Redesigning a binder for a bacterial response regulator, one trial at a time

Two neighboring aspartates at the end of a strand are the most distinctive feature of this target site: a patch of negative charge beside a largely greasy surface. They belong to a LytR/AlgR family response regulator transcription factor from Bacteria, and the sequence used here may be only one domain of it. Proteins of this kind typically take part in signaling pathways that switch genes on or off.

Target sequence: MAIKAIIIDDERLASIEKIETLNPDLIFLDIQMPGKTGFDLLSEVEKAPKVIFTTAYDEYAIKAFEVNALDYLLKPIEPKRLSDAIQKLQAEIFKESIGIN

Starting binder sequence: SLLFKLLPEVALQSFKLVDEFKKKGKKIYIIEIEVPVEVNVKVEVEGEKDPEAKKLVKKYLKDIEEIRKKFQKLLQ

Folding the sequences together gives this model.
Amino acid sequence: MAIKAIIIDDERLASIEKIETLNPDLIFLDIQMPGKTGFDLLSEVEKAPKVIFTTAYDEYAIKAFEVNALDYLLKPIEPKRLSDAIQKLQAEIFKESIGIN
Amino acid sequence: SLLFKLLPEVALQSFKLVDEFKKKGKKIYIIEIEVPVEVNVKVEVEGEKDPEAKKLVKKYLKDIEEIRKKFQKLLQ
Repeated sequence: MAIKAIIIDDERLASIEKIETLNPDLIFLDIQMPGKTGFDLLSEVEKAPKVIFTTAYDEYAIKAFEVNALDYLLKPIEPKRLSDAIQKLQAEIFKESIGIN
Repeated sequence: SLLFKLLPEVALQSFKLVDEFKKKGKKIYIIEIEVPVEVNVKVEVEGEKDPEAKKLVKKYLKDIEEIRKKFQKLLQ
């Protein structure tokens, strides 16, 4: 079993193509990208993976909840918060594995 | 699972690399992480031939190798 993750910090168009070809289990997506936000990028992907948003500002937490993100991490990234967020991915993958017939 | 213990460590080092690039006014576009039995990473940066960017990525790859060694010991 392998876990595929992508950290996206810039280059929105290449990121959309990468998400669609790699089919990652998880993306880390910066809300404050040059030009357009991480929310904009997410709206352009046909099959959205599990998402953990990152940002320097806490004002986006409600919107991250509205798009069903796994978590929302303030920069600088604290190790405990990162580990806790990734544990939510583990829980979601487990639910999917036992949720069949 | 060891995959879910290993991924946070690799991700943390990856975010440190992103921060170091930002401090120097440089950009990383995408870091791809695949955590099978072995850790595999691929880093895409602006100006991939820039010597300063190469140094930062090289240090990052050394740090990832240390994580791989830690993971290998846990498998024994």

The aspartates are Asp9 and Asp10 of the target. Near them runs a target strand with Ile3, Ala5 and Ile7, and alongside lies a helix that offers Leu82, Ile86, Leu89 and Ile93. Lys4, Lys18 and Lys75 add positive charge around the site. The starting binder, a minibinder of 76 residues, laid its first helix over the greasy surface and paired its first strand with the target strand. Its Lys22 and Lys27 faced the aspartates, while its Glu32 and Glu44 faced Lys18.

The structures were computed, not measured, and so was every effect on binding, each judged from how a structure prediction model rated the interface. Each trial below was built on the best design so far and compared with it.

Trial 1. Two substitutions were made, Lys22His in the first helix and Glu34Ile in the first strand. Introducing Lys22His/Glu34Ile into the binder was predicted to leave its affinity for the target about unchanged, so the starting design remained the best design so far. Lys22 had formed salt bridges with the target's Asp9 and Asp30, close to the like-charged Lys75; His22 kept a hydrogen bond to Asp9. Ile34 still rested on the target's Lys4, as Glu34 had. Histidine's ability to hydrogen bond with an acid may explain why little was lost.

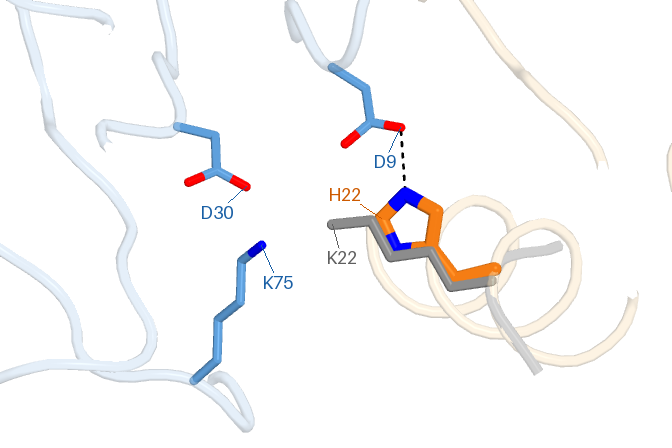
Close-up of Lys22His, with the old side chain in gray, the new one in orange, and the target's Asp9, Asp30 and Lys75 in blue. These views use one predicted model apiece and draw its polar contacts as dashes; some don't hold up in repeat predictions, and the text doesn't count them.

Trial 2. This trial combined Tyr29Lys and Glu34Thr, both in the first strand. For the binder carrying Tyr29Lys/Glu34Thr, association with the target was predicted to be on par with the best design so far, which was kept. Residue 29 held its backbone pairing with the target's Asp9 through the change. Tyr29 had lain against Asp10 and Glu11, whereas Lys29 lay against Glu11 only. Thr34 made just slight contact with the target's Ile3 and Lys4. A positive lysine probably suits this acidic corner well enough to stand in for the tyrosine ring.

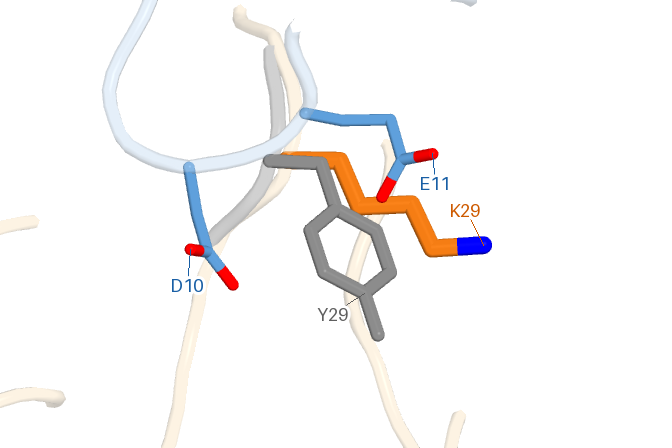
Close-up of Tyr29Lys beside the target's Asp10 and Glu11.

Trial 3. Leu12Lys, in the first helix, was paired with Tyr29His, in the first strand. Swapping in Leu12Lys/Tyr29His was predicted to leave the binder an about equally good binder of the target, and the best design so far did not change. Leu12 had sat against the target's Pro79 and Leu82, and Tyr29 against Asp10 and Glu11. The model did not settle on a reliable placement for the altered binder, so there are no new contacts to compare. The result is therefore unexplained, and says little about either substitution alone.

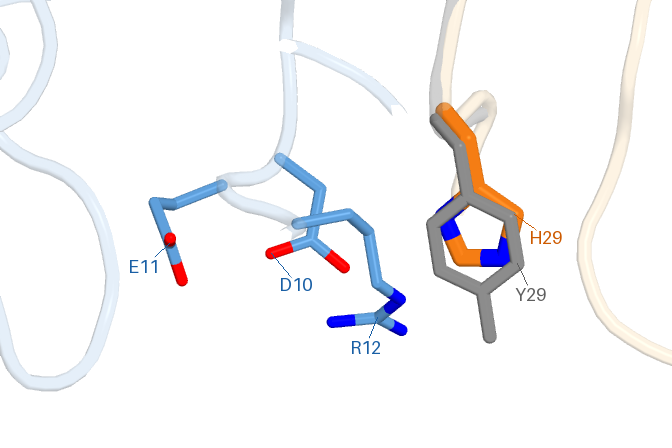
Close-up of Tyr29His beside the target's Asp10, Glu11 and Arg12.

Trial 4. A single substitution, Pro8Tyr, was made near the start of the first helix. Pro8Tyr likely made the binder, relative to the best design so far, a tighter one by prediction, and it was carried forward. Pro8 had touched the target's Ser83 and Ile86. Tyr8 reached those two and also Pro79 and Leu82, while the binder's Phe4 gained contact with Ile86. The larger aromatic side chain probably covers more of this greasy helix surface than proline could.

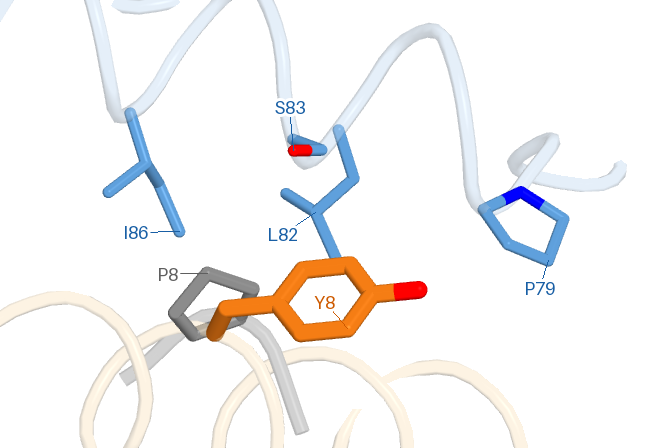
Close-up of Pro8Tyr against the target's Pro79, Leu82, Ser83 and Ile86.

Trial 5. Phe4Ile, in the first helix, was joined to Tyr29Lys, in the first strand. Summary for Phe4Ile/Tyr29Lys: a neutral change, as predicted, and the Tyr8 design stayed the best. Phe4 had spread over the target's Ile3, Ile86, Leu89, Gln90 and Ile93; Ile4 covered a smaller group, Ile86, Gln87 and Gln90. Lys29 again kept the backbone pairing with Asp9 and lay against Glu11. Isoleucine is smaller than phenylalanine but still greasy, which may be why the model tolerated it here.

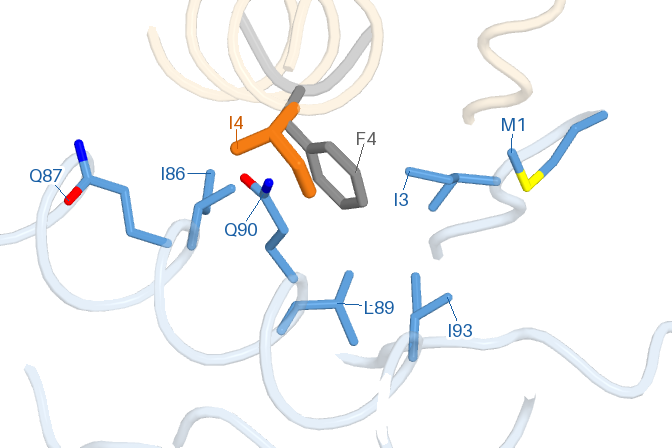
Close-up of Phe4Ile, with the target's Met1, Ile3, Ile86, Gln87, Leu89, Gln90 and Ile93.

Trial 6. Position 4 was then changed alone, by Phe4Thr. Relative to the best design so far, Phe4Thr seemed to disfavor complex formation with the target, a plain predicted loss, and it was dropped. Thr4 touched only the target's Ile86 and Gln90, and formed a hydrogen bond to Gln90. Contact with Ile3, Leu89 and Ile93 disappeared. The likely reason is that a small, polar side chain fills this greasy pocket poorly, and one hydrogen bond did not make up for it.

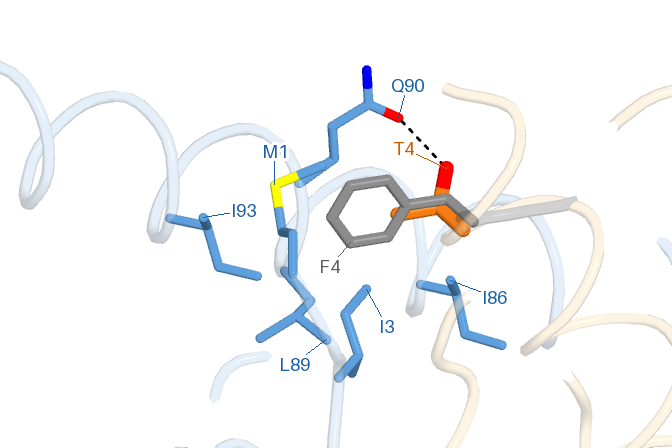
Close-up of Phe4Thr, with the target's Met1, Ile3, Ile86, Leu89, Gln90 and Ile93.

Trial 7. Tyr8Leu, in the first helix, came together with Ile33Gln, in the middle of the first strand. Introducing Tyr8Leu/Ile33Gln into the binder was predicted to leave its affinity for the target about the same, so Tyr8 and Ile33 were retained. Leu8 still lay against the target's Leu82, Ser83 and Ile86, giving up only Pro79. Ile33 had paired through its backbone with Ala5 and rested on Ala5 and Ile7; Gln33 made only light contact with Ile3 and Lys4. Leucine's greasy bulk may have preserved most of what tyrosine provided at position 8.

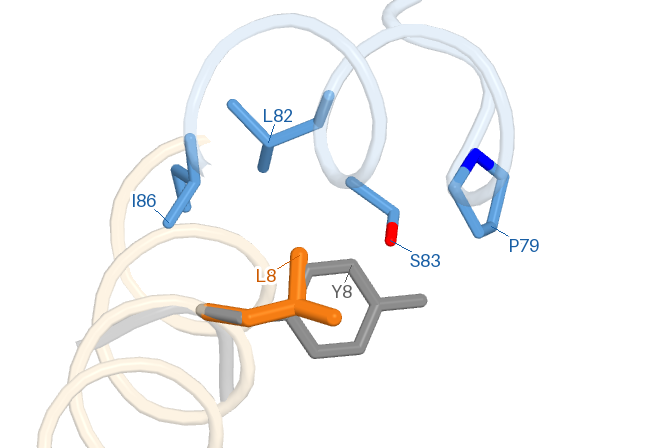
Close-up of Tyr8Leu against the target's Pro79, Leu82, Ser83 and Ile86.

Trial 8. The substitutions were Phe4Met in the first helix and Lys27Leu in the loop before the first strand. For the binder carrying Phe4Met/Lys27Leu, association with the target was predicted to be on par with the best design so far, which stayed in place. Met4 kept contact with the target's Ile3, Ile86 and Gln90 but not with Leu89 or Ile93. Lys27 had formed a salt bridge with Asp10; Leu27 merely lay against that residue. Methionine, long and greasy, is a plausible substitute for phenylalanine in this pocket.

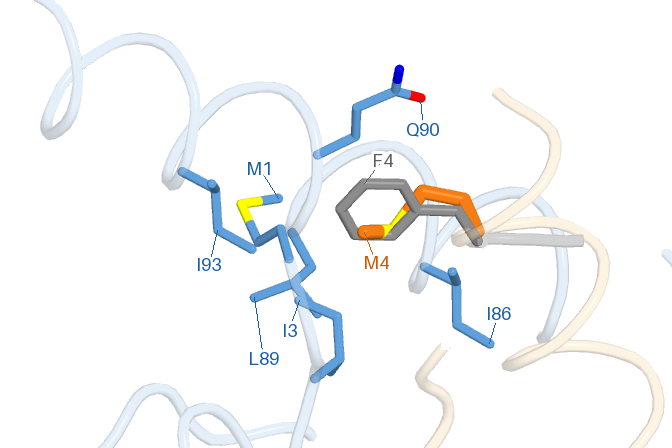
Close-up of Phe4Met, with the target's Met1, Ile3, Ile86, Leu89, Gln90 and Ile93.

Trial 9. Ala11Val was tried in the first helix, where the side chain faces the target's Phe28 and Leu82. Swapping in Ala11Val was predicted to leave the binder an about equally good binder of the target, and Ala11 was kept. Val11 touched the same two residues. Around it, the binder's Leu7 gained contact with the target's Ile3, while Tyr8 lost Ile86 and Phe15 lost Leu82. The slightly larger valine probably brought no net benefit because its neighbors gave up contacts of their own.

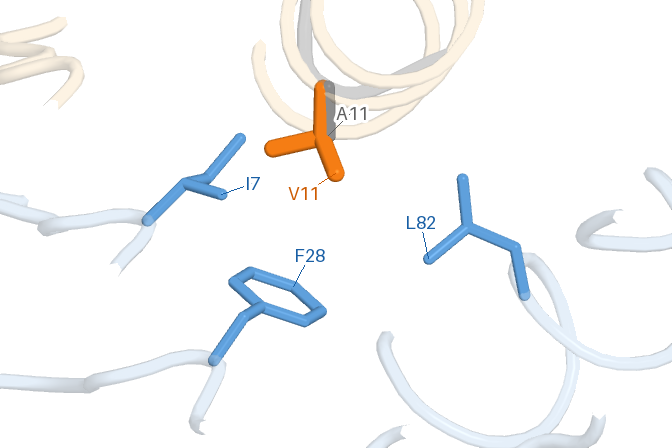
Close-up of Ala11Val beside the target's Ile7, Phe28 and Leu82.

Trial 10. Ser14Lys was made farther along the same helix. Ser14Lys likely made the binder, relative to the best design so far, a much looser one by prediction, and it was not carried forward. Ser14 had only brushed the target's Ile7. With Lys14 the model found no dependable placement for the binder, so no new contacts can be read. A long, charged side chain is probably unwelcome where a small one sat close to a greasy isoleucine.

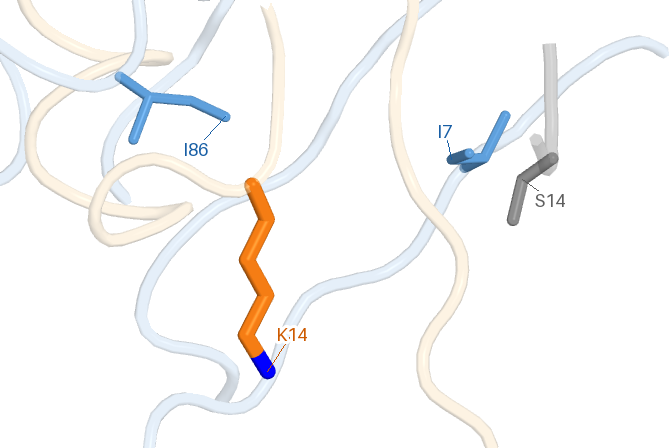
Close-up of Ser14Lys, with the variant laid onto the earlier design's pose, near the target's Ile7 and Ile86.

Trial 11. Val39Pro, in a loop, was combined with Tyr60Phe, in the second helix. Summary for Val39Pro/Tyr60Phe: a predicted improvement, and both substitutions were carried forward. Neither position had a steady contact with the target before or after the change. The contacts therefore do not explain the gain, and because the two came together, it cannot be assigned to either one.

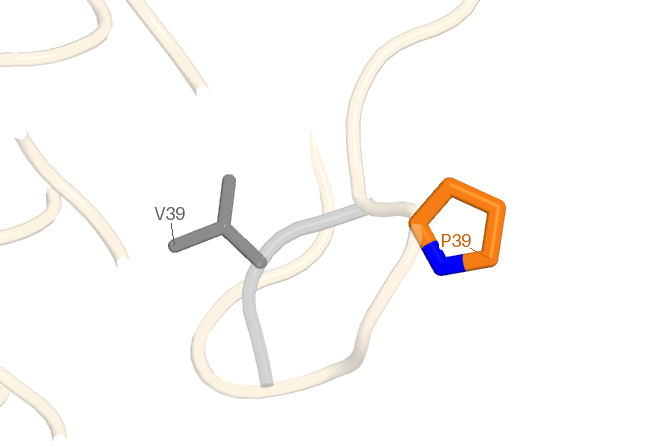
Close-up of Val39Pro, with the old binder laid onto the new pose and no target residue close enough to be drawn.

Trial 12. Lys22Glu reversed the charge at a position near the end of the first helix. Relative to the best design so far, Lys22Glu seemed to disfavor complex formation with the target, by a large predicted margin, so Lys22 was kept. In the design it was made from, Lys22 sat near the target's Lys75, without the salt bridges seen at the start. The model gave no trustworthy placement for the Glu22 binder. A likely reason is repulsion between a negative side chain and the nearby aspartates, whereas His22 in trial 1 carried no such negative charge.

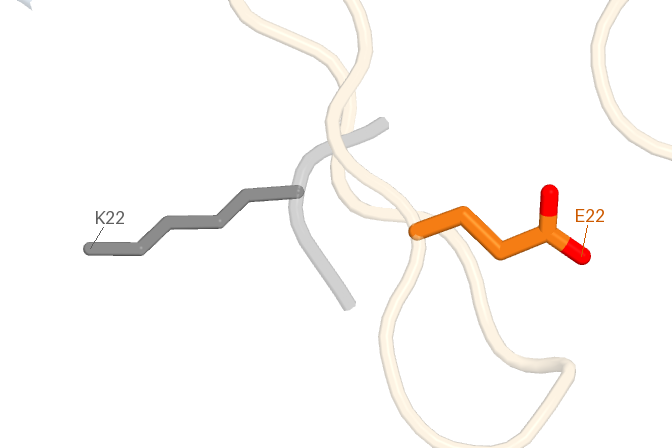
Close-up of Lys22Glu, with the variant laid onto the earlier design's pose and no target residue close enough to be drawn.

Trial 13. Leu3Ile and Val18Ile were made together, at opposite ends of the first helix. Introducing Leu3Ile/Val18Ile into the binder was predicted to increase its affinity for the target by a large margin, and both were carried forward. Leu3 had lain against the target's Met1 and Ile3; the binder's Ile3 lay against Met1 only. Ile18 made light contact with Ile7 and Asp9, where Val18 had lightly touched Asp9. Such small shifts do not account for so large a gain, and the two substitutions were not separated.

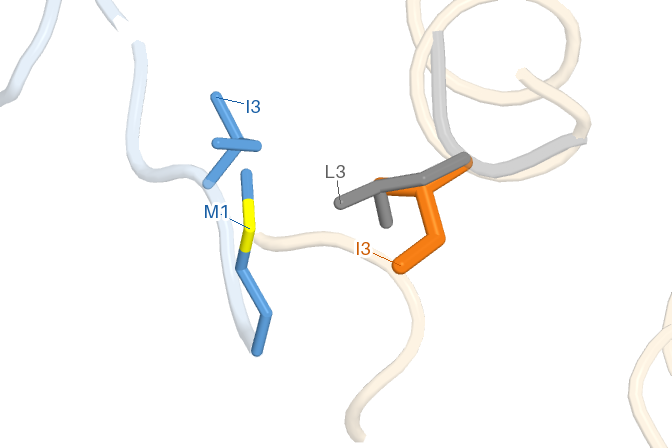
Close-up of Leu3Ile beside the target's Met1 and Ile3.

Trial 14. Tyr29His was now tested by itself in the first strand. For the binder carrying Tyr29His, association with the target was predicted to be disfavored relative to the best design so far, and Tyr29 was kept. His29 preserved the backbone pairing with the target's Asp9 and added a hydrogen bond to Asp10, but lay against Glu11 rather than Asp10. Elsewhere, the binder's Ile3 gained the target's Ile3, and its Ile30 moved from Lys18 to Ala14. With a hydrogen bond gained and the pairing intact, the contacts do not clearly explain the loss.

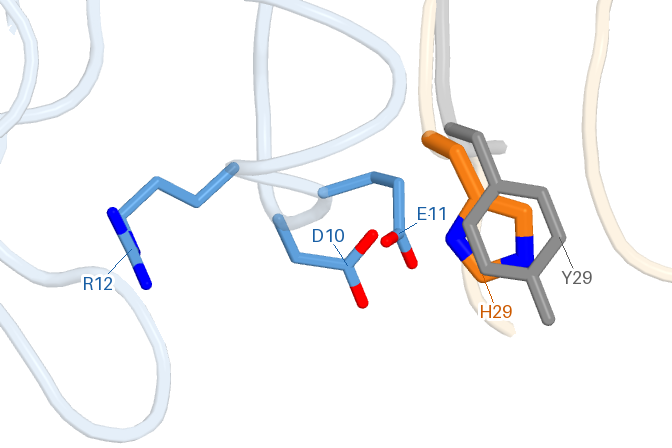
Close-up of Tyr29His, made alone, beside the target's Asp10, Glu11 and Arg12.

Trial 15. Glu34Met, in the first strand, was joined to Glu44Arg, in the second. Swapping in Glu34Met/Glu44Arg was predicted to leave the binder a weaker binder of the target, and neither was kept. Met34 still rested on the target's Lys4. Glu44 had formed a salt bridge with Lys18; Arg44 had no steady contact, though the binder's Glu46 took up a salt bridge with that lysine. Near the target's Met1, the binder's Val37 replaced its Ile3, which shifted to the target's Ile3. Placing a positive arginine near a positive lysine may have hurt, but Glu34Met could have contributed.

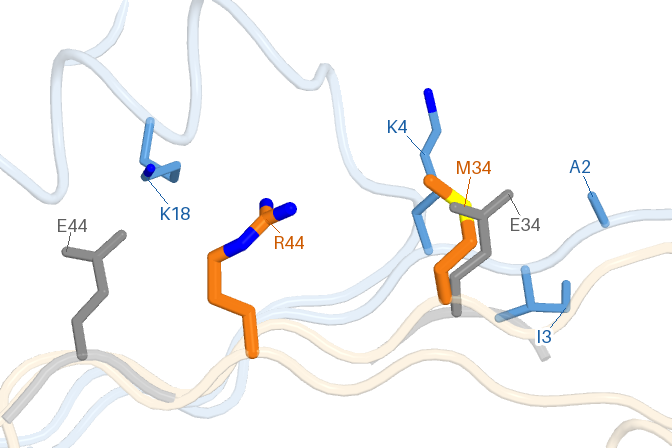
Close-up of Glu34Met/Glu44Arg, with the target's Ala2, Ile3, Lys4 and Lys18.

Trial 16. Glu44Asp changed the same second-strand position alone. Glu44Asp likely made the binder, relative to the best design so far, neither tighter nor looser to any real degree, as predicted, and Glu44 was retained. Asp44 lost the salt bridge with the target's Lys18 and made no steady contact. Nearby, the binder's Ile18 settled against Asp9, and its Ile30 exchanged Lys18 for Ser15. Aspartate is shorter but still negative, which may explain why the model accepted it.

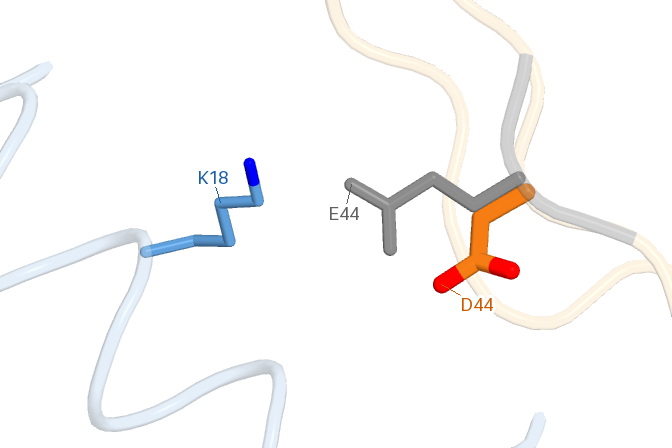
Close-up of Glu44Asp beside the target's Lys18.

Trial 17. Ile31Tyr and Glu32Trp were neighbors in the first strand. Summary for Ile31Tyr/Glu32Trp: a predicted setback, and both were dropped. Ile31 had paired through its backbone with the target's Ile7; Tyr31 lost that pairing and lay against Lys18. Trp32 lay against Lys4, Ile6 and Leu22, but the salt bridge from Glu32 to Lys18 was gone. Tyr29 also lost its pairing with Asp9, and the binder's Glu44 switched its salt bridge from Lys18 to Arg12. The lost strand pairing is a likely cause, though the two substitutions cannot be told apart.

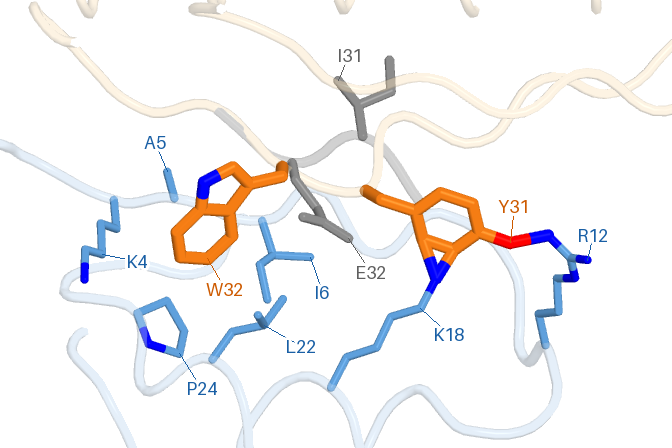
Close-up of Ile31Tyr/Glu32Trp, with the target's Lys4, Ala5, Ile6, Arg12, Lys18, Leu22 and Pro24.

The best design overall was the one from trial 13. It carried Leu3Ile, Pro8Tyr, Val18Ile, Val39Pro and Tyr60Phe, and was predicted to bind far better than the starting design.

Final binder sequence: SLIFKLLYEVALQSFKLIDEFKKKGKKIYIIEIEVPVEPNVKVEVEGEKDPEAKKLVKKFLKDIEEIRKKFQKLLQ

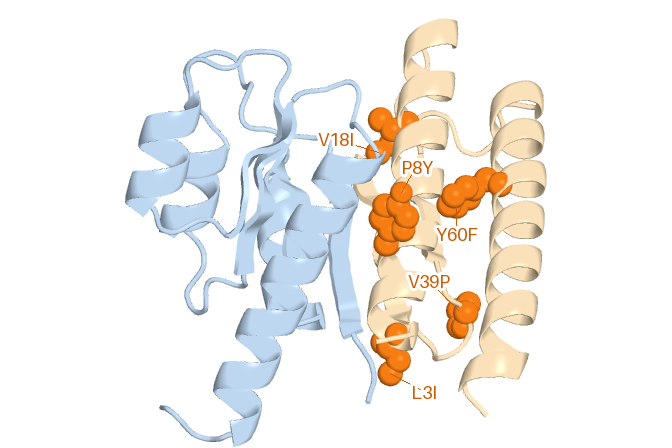
The whole final complex, with the target in pale blue, the binder in pale orange, and the side chains that differ from the start as orange spheres.

What this target wants from a binder

The predictions favor a greasy first helix. Position 4 wants a sizable nonpolar side chain: phenylalanine was kept, isoleucine and methionine held level in combined trials, and threonine alone fared worse. Position 8 favors tyrosine over proline, with leucine a possible alternative. Position 11 accepts alanine or valine. Leu12 and Phe15 also cover greasy target surface, but Phe15 was never varied and Leu12 only in a trial that is hard to read. Position 14 should stay small and uncharged, since lysine there was strongly disfavored.

Near the target's aspartates, position 22 favors lysine, tolerated histidine in a combined trial, and should not be made acidic. Lys27 offers a salt bridge to Asp10, although leucine held level alongside another substitution. At position 29, tyrosine is the safest choice: lysine was tolerated in combinations, while histidine was level in one combination and worse alone.

The first strand should keep its backbone pairing with the target, particularly around positions 29 and 31. That pairing is not an absolute rule, because glutamine at position 33 lost it without a predicted penalty in a combined trial. Bulky aromatic residues at 31 and 32 together are best avoided. Position 34 looks permissive, with isoleucine and threonine both tolerated in combinations. Facing Lys18, glutamate at 32 and an acidic residue at 44 suit the charge, and arginine at 44 is suspect but unproven.

Finally, the predicted gains from Leu3Ile/Val18Ile and Val39Pro/Tyr60Phe came as pairs that the contacts do not explain. They are worth keeping together until each substitution is tested alone.